How a small binder meets the thioesterase surface, one variant at a time

The binder covers a face of a Campylobacter acyl-CoA thioesterase where the exposed edge of a strand runs beside a helix, with loops closing in at both ends. It is a mixed surface: greasy side chains sit among charged ones, and the strand edge offers its own backbone for pairing. Enzymes of this family cut the thioester bond of acyl-CoA molecules. The binder is a 67-residue minibinder that lays one helix and one strand across this face. Every effect on binding described here comes from a structure prediction model, not a laboratory test, and the structures are computed too.

Target sequence: MKEYKFRARFYDADPMGVMWHGNYVKLCEDARCEFWRDAGYTYMQMRDDGFIYPIIKMEFKFIAPILFDDEVAVSIELLECDTIIKFSYRIKSPSGALLAKATTSQAAVELDSKRTLYEIPPQLRACADKILAEKNSVSKISATNEISAENEISVANKAAPEQDRSQNAAANEILPSNNGQ
Starting binder: MTPNELFIELADEAARDLARQSKERGLGDFYQNPDITFDVDFWAGRVDATVTFPDGEQVHATARKRN

Structure prediction before any mutation:
């Protein structure tokens, strides 16, 4: 699980003084951008390869408000990258208190044809396979180290860093209805 | 405008509408433990938002791209 720090620039909150959910969406997008930059395959490179990855679903659980001008830490984890690209997010205060949880789901879209793909493009697949393989390796190490590190002081300095299976791959140009599952 | 920038804009609009409706109905403040789901129709430029309060009460809103 990767973690990125941001300053909540939400002093333009509505008159009720509450951070709007659009700002939470932006915060998660910024974390995704940094995640892919660190992985070496930015959204600009993805677009240059002819693909975009629009959000198709986002879910939030709000626990405590993000106050104006606070620093926040966003922990982000790739859960699956197959038919659907799914991330989970944890938004934390500087003290480590959990403020919100989120998930996003994205589809892959080919720019020229505007077709939704039922499998991610090969370039993203290569990057995602490396990330998920590395996550599995660290998960085994982290399980051992988590026991030790939680007994010590592991929280602040540890980088942490997955997957599921999609159903029908699409051959949109051949059988669009084939992928209605 | 990128697809995700459009989503951010529409999600903010829908969330503001959820907050307005919730207040009119005497439901809790948005940040007091609601669950929110956004369902996005990228091609139609539409975001459907649903807030679910701890008692199971729901409020719905839709935001759409202009033109």
């Amino acid at each position: 699980m990767k973690e990125y720090k941001f300053r909540a620039r939400f002093y333009d909150a509505d008159p009720m003084g509450v951070m709007w959910h659009g700002n939470y969406v932006k915060l998660c997008e910024d974390a995704r951008c940094e995640f892919w930059r660190d992985a070496g395959y930015t959204y600009m490179q993805m677009r240059d390869d002819g693909f975009i990855y629009p959000i198709i679903k986002m879910e939030f659980k709000f626990i405590a408000p993000i106050l104006f001008d606070d620093e926040v830490a966003v922990s982000i984890e790739l859960l699956e990258c197959d038919t659907i690209i799914k991330f989970s997010y944890r938004i934390k205060s500087p003290s480590g208190a959990l403020l919100a949880k989120a998930t996003t789901s994205q589809a892959a879209v080919e720019l020229d044809s505007k077709r939704t793909l039922y499998e991610i493009p090969p370039q993203l697949r290569a990057c995602a396979d490396k990330i998920l393989a590395e996550k599995n390796s660290v998960s085994k190490i982290s399980a051992t180290n988590e026991i030790s590190a939680e007994n010590e002081i592991s929280v602040a300095n540890k980088a942490a860093p997955e997957q599921d299976r999609s159903q029908n791959a699409a051959a949109n140009e051949i059988l669009p209805s084939n992928n209605g599952q | 405008m990128t697809p995700n920038e459009l989503f951010i804009e529409l999600a903010d609009e829908a969330a503001r509408d959820l907050a307005r409706q919730s207040k009119e109905r005497g439901l809790g403040d948005f940040y007091q433990n609601p669950d929110i789901t956004f369902d996005v129709d990228f091609w139609a430029g539409r975001v459907d938002a649903t807030v679910t309060f701890p008692d199971g009460e729901q409020v719905h809103a839709t935001a759409r791209k202009r033109n």

In the starting design, binder Phe7 and Ile8, on the helix, lie against target Val25, with Phe7 also reaching Ile55 and Met58. The binder strand, from about Asp35 to Val40, pairs with the target strand through Ile56, Met58 and Phe60, and binder Asp35 forms a salt bridge with target Lys61. Beyond the strand, binder Phe42 and Trp43 reach the target's loops.

The first variant is p.Pro34Val, at the start of the binder strand. Once this swap is introduced, the predicted interaction between binder and target strengthens greatly. Pro34 makes only loose contact with target Phe60, Lys61 and Phe62; Val34 packs against Phe62 and adds a backbone hydrogen bond to it. The likely reason is that proline has no backbone N–H, which makes it a poor strand-pairing residue. Val34 joins the working design.

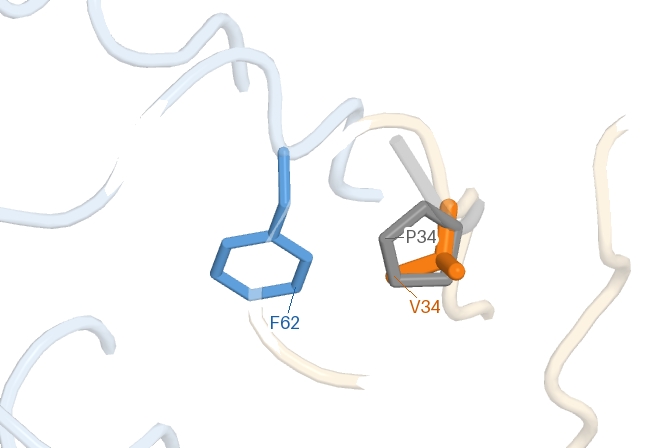
Close-up of p.Pro34Val with target Phe62, the old side chain in gray, the new one in orange and the target's residue in blue. Only one of the repeated predictions is pictured each time, with dashes for its possible hydrogen bonds; only those that persist from model to model count as bonds in the text.

The next variant combines p.Asn4Thr and p.Phe42Leu, near the two ends of the interface, with p.Asp35Glu and p.Phe38Leu on the strand. Modeling suggests that, upon these swaps, the binder loses a great deal of affinity for the target. Thr4 gives up the side-chain hydrogen bond that Asn4 makes to the backbone of target Ile55. Glu35 keeps the charge but not the salt bridge to Lys61. Leu38 still pairs with Met58 but no longer packs on Phe60, and Leu42 loses Ile52. The shared loss of contact probably matters, though no single swap can be blamed. The working design keeps its original residues here.

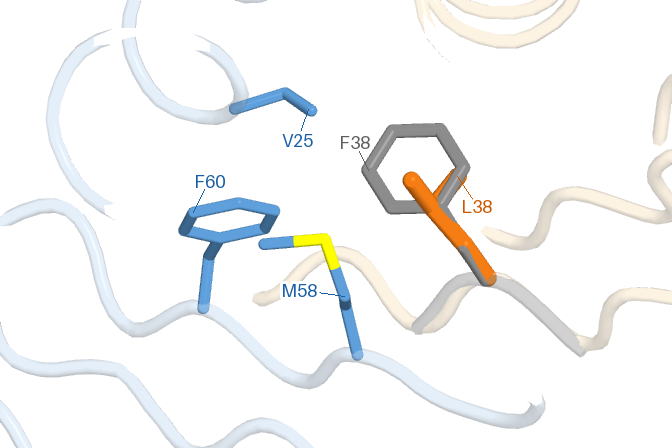
Close-up of p.Phe38Leu with target Val25, Met58 and Phe60.

Another four-way variant carries p.Thr2Ile before the helix, p.Tyr31Trp in the loop ahead of the strand, and p.Asp35Leu and p.Ile36Thr on the strand. Here's my read on the set: probably a large loss in predicted affinity. Thr2 loses its hydrogen bond to target Glu29, and Trp31 trades Trp20 and His21 for Phe62. Leu35 cannot replace the salt bridge to Lys61, since it has no charge. Thr36 keeps its backbone pairing with Phe60 but drops its packing on Phe62. The swaps came together, so their shares are unknown, and none is kept.

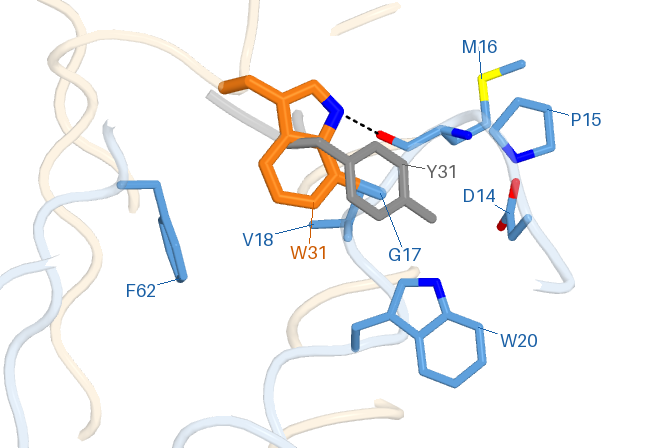
Close-up of p.Tyr31Trp with target Asp14, Pro15, Met16, Gly17, Val18, Trp20 and Phe62.

Now a single swap, p.Gln32Phe, in the same loop. Quick pass on it: it seems binding-neutral in the prediction. Gln32 lies loosely near target Phe62, Ile63, Ala64 and Pro65, while Phe32 settles against Ala64 and Pro65. The added contact is hydrophobic, but it brings no predicted benefit, and the contacts don't say why. The working design keeps Gln32.

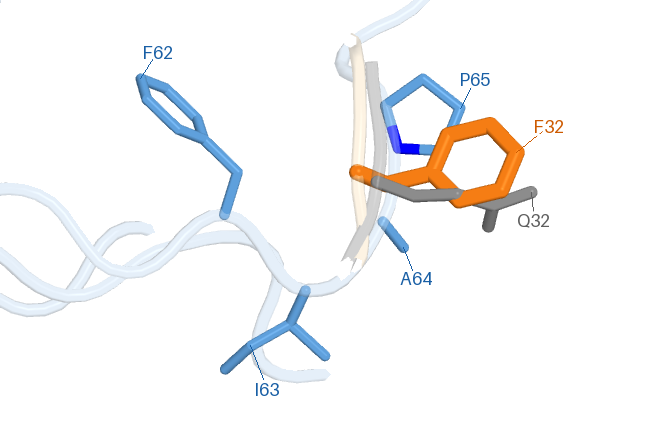
Close-up of p.Gln32Phe with target Phe62, Ile63, Ala64 and Pro65.

The following variant joins p.Asp12Ser on the helix, p.Val34Ile on the strand, p.Trp43Leu in the loop after it, and p.Val59Leu on a later strand away from the target. With these swaps in place, the predicted interaction persists essentially unaltered. Ile34 reproduces both of Val34's contacts with Phe62, as its similar shape and greasiness would suggest. Ser12 loses Trp20, Leu43 gives up most of Trp43's contact with Val109 and Lys114, and residue 59 touches nothing steadily either way. Why those losses cost nothing is unclear. The working design is unchanged.

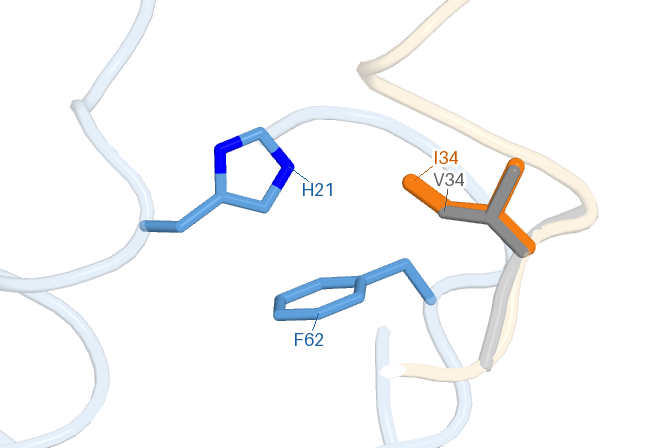
Close-up of p.Val34Ile with target His21 and Phe62.

Next come p.Asn4Trp, p.Phe7Leu and p.Ala11Gly along the helix, with p.Asp35Gly on the strand. Modeling suggests that, upon these swaps, the binder loses affinity for the target. Trp4 exchanges the hydrogen bond to Ile55 for packing on Val25, Lys26 and Glu29. Leu7 keeps all of Phe7's partners, and residue 11 is peripheral in both forms. Gly35 has no side chain with which to hold Lys61, a plausible contributor. The whole binder also shifts, so the cause cannot be pinned down, and the set is dropped.

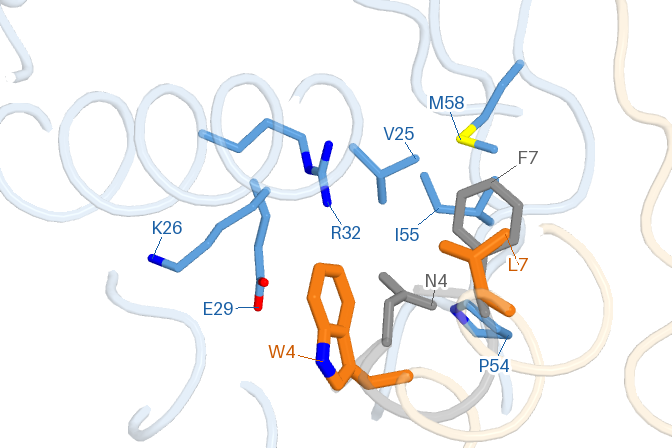
Close-up of p.Asn4Trp and p.Phe7Leu with target Val25, Lys26, Glu29, Arg32, Pro54, Ile55 and Met58.

The helix is changed again with p.Phe7Asp and p.Asp12Asn, alongside p.Ile36Val on the strand and p.Phe42Thr just past it. Here's my read on this group: probably a large loss in predicted affinity. Asp7 abandons Val25, Ile55 and Met58, and a charged side chain is a likely misfit in such a greasy spot. Asn12 swaps its packing on Trp20 and Gly22 for a hydrogen bond to Gly22's backbone. Val36 keeps Phe62 but loses His21, and Thr42 keeps only Pro54. Nothing is carried forward.

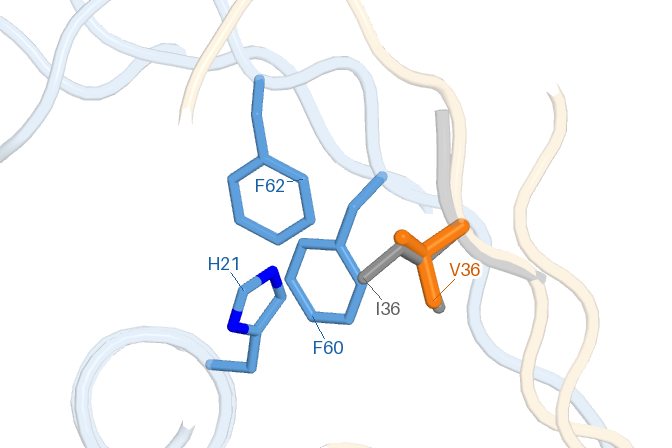
Close-up of p.Ile36Val with target His21, Phe60 and Phe62.

A further variant brings p.Ala15Leu and p.Arg16Tyr, on the helix, together with p.Gln32Phe and p.Trp43Tyr in the loops. Quick pass on the combination: it seems to help predicted binding. Leu15 packs on target Trp20 and His21, where Ala15 barely reaches. Tyr16 stays on Trp20. Tyr43 keeps Lys114 and gains hydrogen bonds to Thr116 and to the backbone of Lys114 and Thr116, which its hydroxyl group may favor. Phe32 touches only Phe62 and Ile63, lightly, and was neutral when tried alone. The binder shifts as well, so the gain belongs to the set. All four swaps enter the working design.

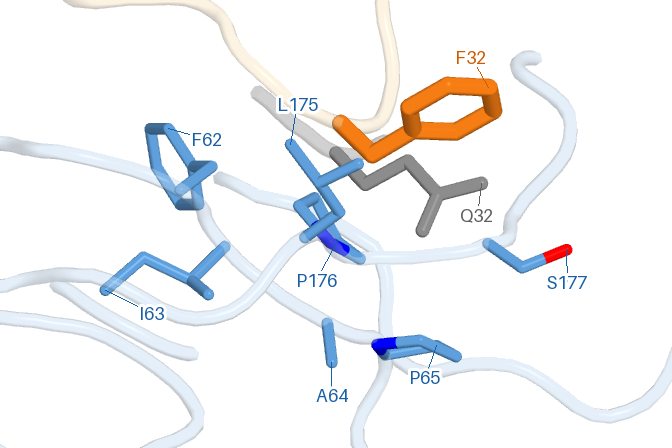
Close-up of p.Gln32Phe with target Phe62, Ile63, Ala64, Pro65, Leu175, Pro176 and Ser177.

On this new background, p.Thr37Val changes one strand residue. Once it is introduced, the predicted interaction persists unaltered. Thr37 and Val37 both pack on target Glu59, and the two side chains are close in size, which probably explains the result. Thr37 stays.

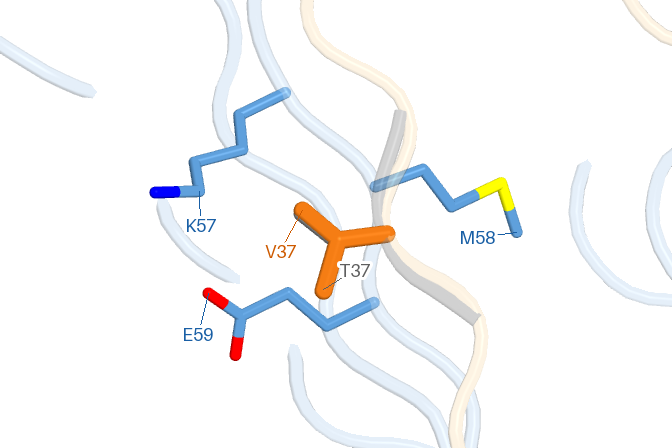
Close-up of p.Thr37Val with target Lys57, Met58 and Glu59.

The next set is p.Leu15Ile on the helix, p.Phe30Glu and p.Phe32Leu in the loop, and p.Phe38Trp on the strand. Modeling suggests that, upon these swaps, the binder loses much of its affinity for the target. Glu30 drops everything Phe30 has: packing on Trp20 and His21, and a backbone hydrogen bond to His21. Ile15 loses Trp20, as does the unchanged Tyr16. Leu32 gains Ala64 and Pro65, and Trp38 keeps its partners and adds Val25. Losing the aromatic ring at position 30 is a reasonable suspect, not a proven one. The working design stands.

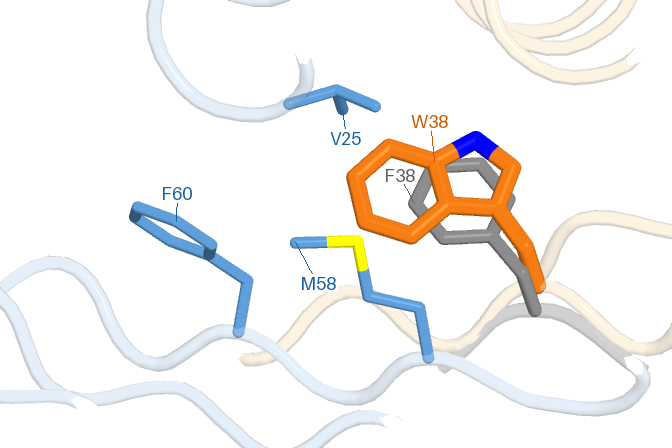
Close-up of p.Phe38Trp with target Val25, Met58 and Phe60.

At the start of the helix, p.Asn4Glu is tried alone. Here's my read on it: probably no real difference in predicted affinity. Glu4 gives up the hydrogen bond to Ile55 and lies against target Glu29, an unpromising match of like charges. The binder shifts slightly and Phe42 picks up Ile52, but the contacts don't settle why the prediction holds steady. Asn4 is retained.

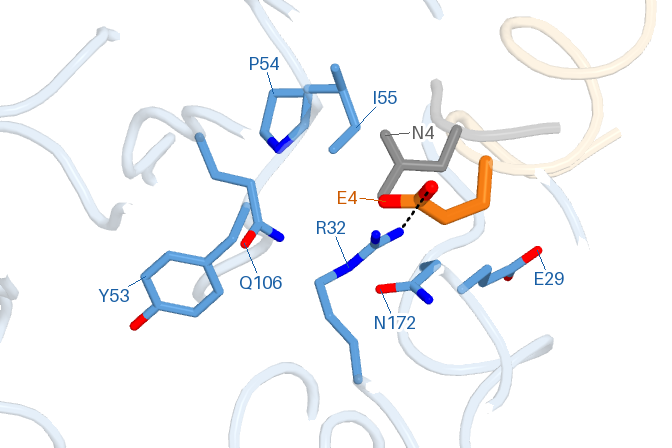
Close-up of p.Asn4Glu with target Glu29, Arg32, Tyr53, Pro54, Ile55, Gln106 and Asn172.

Then p.Asn33Lys, where the loop meets the strand. Quick pass on it: predicted binding seems unaffected. Residue 33 meets target Phe62 through a backbone hydrogen bond, and Lys33 keeps it. Since neither side chain has a steady contact of its own, the indifference makes sense. Asn33 remains.

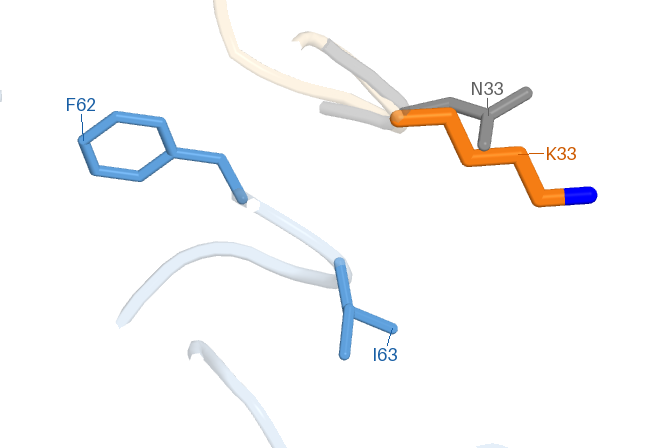
Close-up of p.Asn33Lys with target Phe62 and Ile63, the old binder laid onto the new pose.

Four swaps follow: p.Ala19Arg late in the helix, p.Tyr31Lys and p.Phe32Val in the loop, and p.Asp39Asn on the strand. Once they are introduced, the predicted interaction weakens. Arg19 gains a salt bridge with target Asp14, and Val32 packs on Ile63, Ala64 and Pro65. Against that, Lys31 loses firm packing on Trp20 and His21, and Phe30 also comes away from Trp20. Asn39, being uncharged, cannot keep Asp39's salt bridge with Lys57. These losses probably outweigh the gains, though their shares are unknown. The set is not kept.

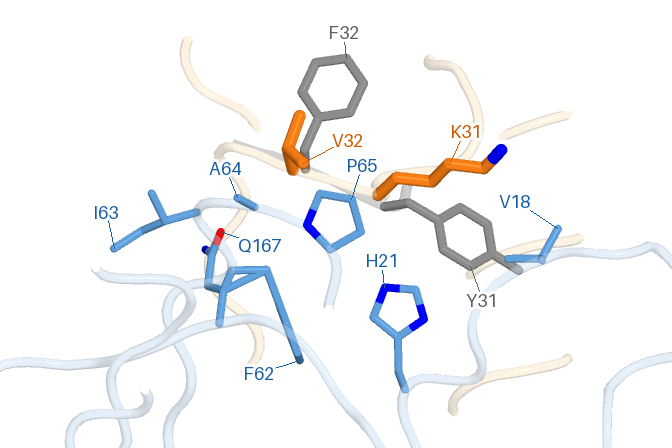
Close-up of p.Tyr31Lys and p.Phe32Val with target Val18, His21, Phe62, Ile63, Ala64, Pro65 and Gln167.

The same region changes again with p.Tyr31Glu, p.Phe32Tyr, p.Val34Ala and p.Asp39Ala. Modeling suggests that, upon these swaps, the binder loses a large share of its affinity for the target. Glu31 keeps His21 but sits near Asp14, where like charges probably repel. Tyr32 gains Ile63, Ala64 and Pro65. Ala34 holds its backbone bond to Phe62 but not the packing, and Ala39 has no charge to offer Lys57. The binder shifts too, so blame stays shared, and the working design is untouched.

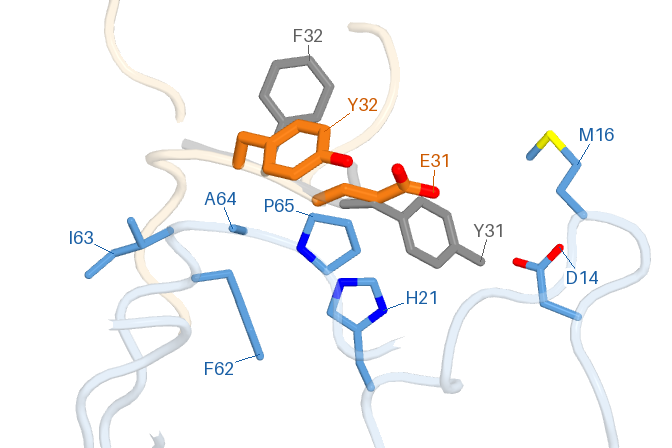
Close-up of p.Tyr31Glu and p.Phe32Tyr with target Asp14, Met16, His21, Phe62, Ile63, Ala64 and Pro65.

Position 32 is then tested alone with p.Phe32His. Here's my read on it: probably no real difference in predicted affinity. His32 moves onto target Pro65 and Ser166. Nearby, Tyr31 leaves Trp20 for Pro65 and forms hydrogen bonds with the backbone of Met19 and Ala64, while Val34 loses its packing on Phe62. Gains and losses may roughly cancel. Phe32 stays.

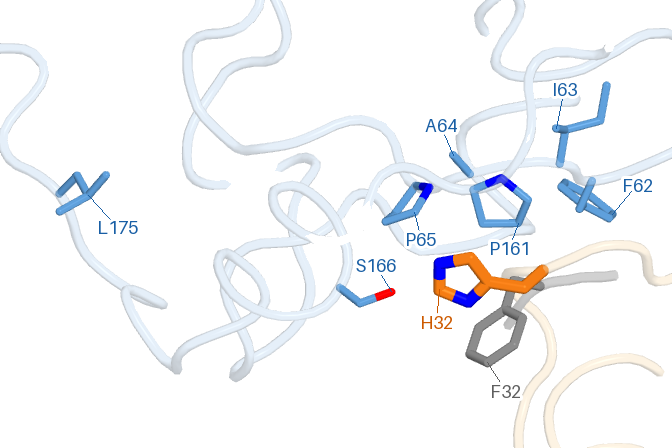
Close-up of p.Phe32His with target Phe62, Ile63, Ala64, Pro65, Pro161, Ser166 and Leu175.

Finally, p.Phe38Asp alters the middle of the binder strand. Quick pass on it: it seems to hurt predicted binding badly. Phe38 packs on target Met58 and Phe60 and pairs with Met58's backbone. With Asp38 the model no longer settles on a reliable placement, so there are no new contacts to interpret. A charged side chain facing two greasy ones is the likely problem. The swap is rejected.

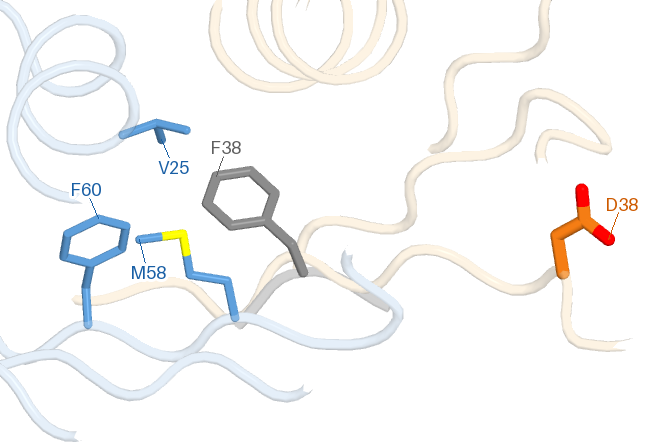
Close-up of p.Phe38Asp with target Val25, Met58 and Phe60, the variant laid onto the earlier design's pose.

The best design is therefore the starting binder with p.Pro34Val, p.Ala15Leu, p.Arg16Tyr, p.Gln32Phe and p.Trp43Tyr, and it is predicted to bind far better than the start.

Final binder: MTPNELFIELADEALYDLARQSKERGLGDFYFNVDITFDVDFYAGRVDATVTFPDGEQVHATARKRN

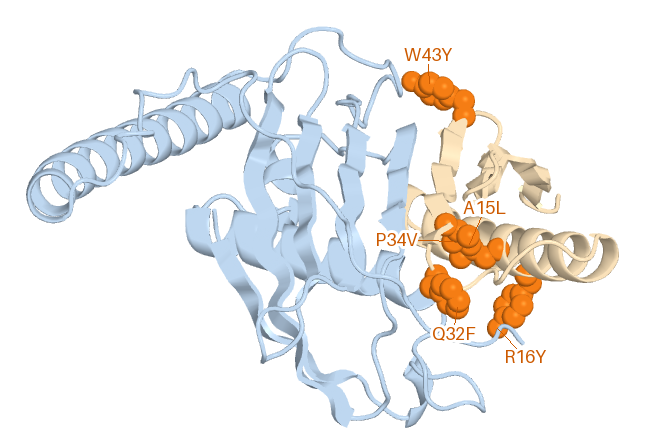
The whole final complex, with the target in pale blue, the binder in pale orange and the side chains that differ from the start as orange spheres.

What does this target want from a binder? The predictions favor a strand that pairs cleanly with target Ile56 to Phe62. Position 34 should be able to pair and carry a greasy branched side chain: valine clearly beats proline, and isoleucine appears tolerated. Position 38 wants a large hydrophobic residue. Aspartate fails there on its own, while leucine and tryptophan appear only in losing groups. Aspartates at 35 and 39 suit target Lys61 and Lys57; every replacement tried sits in a weakened group, so their importance is likely but not isolated. The same caution covers Phe7 against Val25, Ile55 and Met58, and the aromatics at 30 and 31 near Trp20 and His21. Leu15, Tyr16 and Tyr43 are favored as part of a set. Positions 4, 32, 33 and 37 look more forgiving, since each accepts at least one single swap without a predicted cost. Above all, avoid putting charge against the greasy patches, proline where the strand must pair, or neutral residues where a target lysine is waiting for a partner.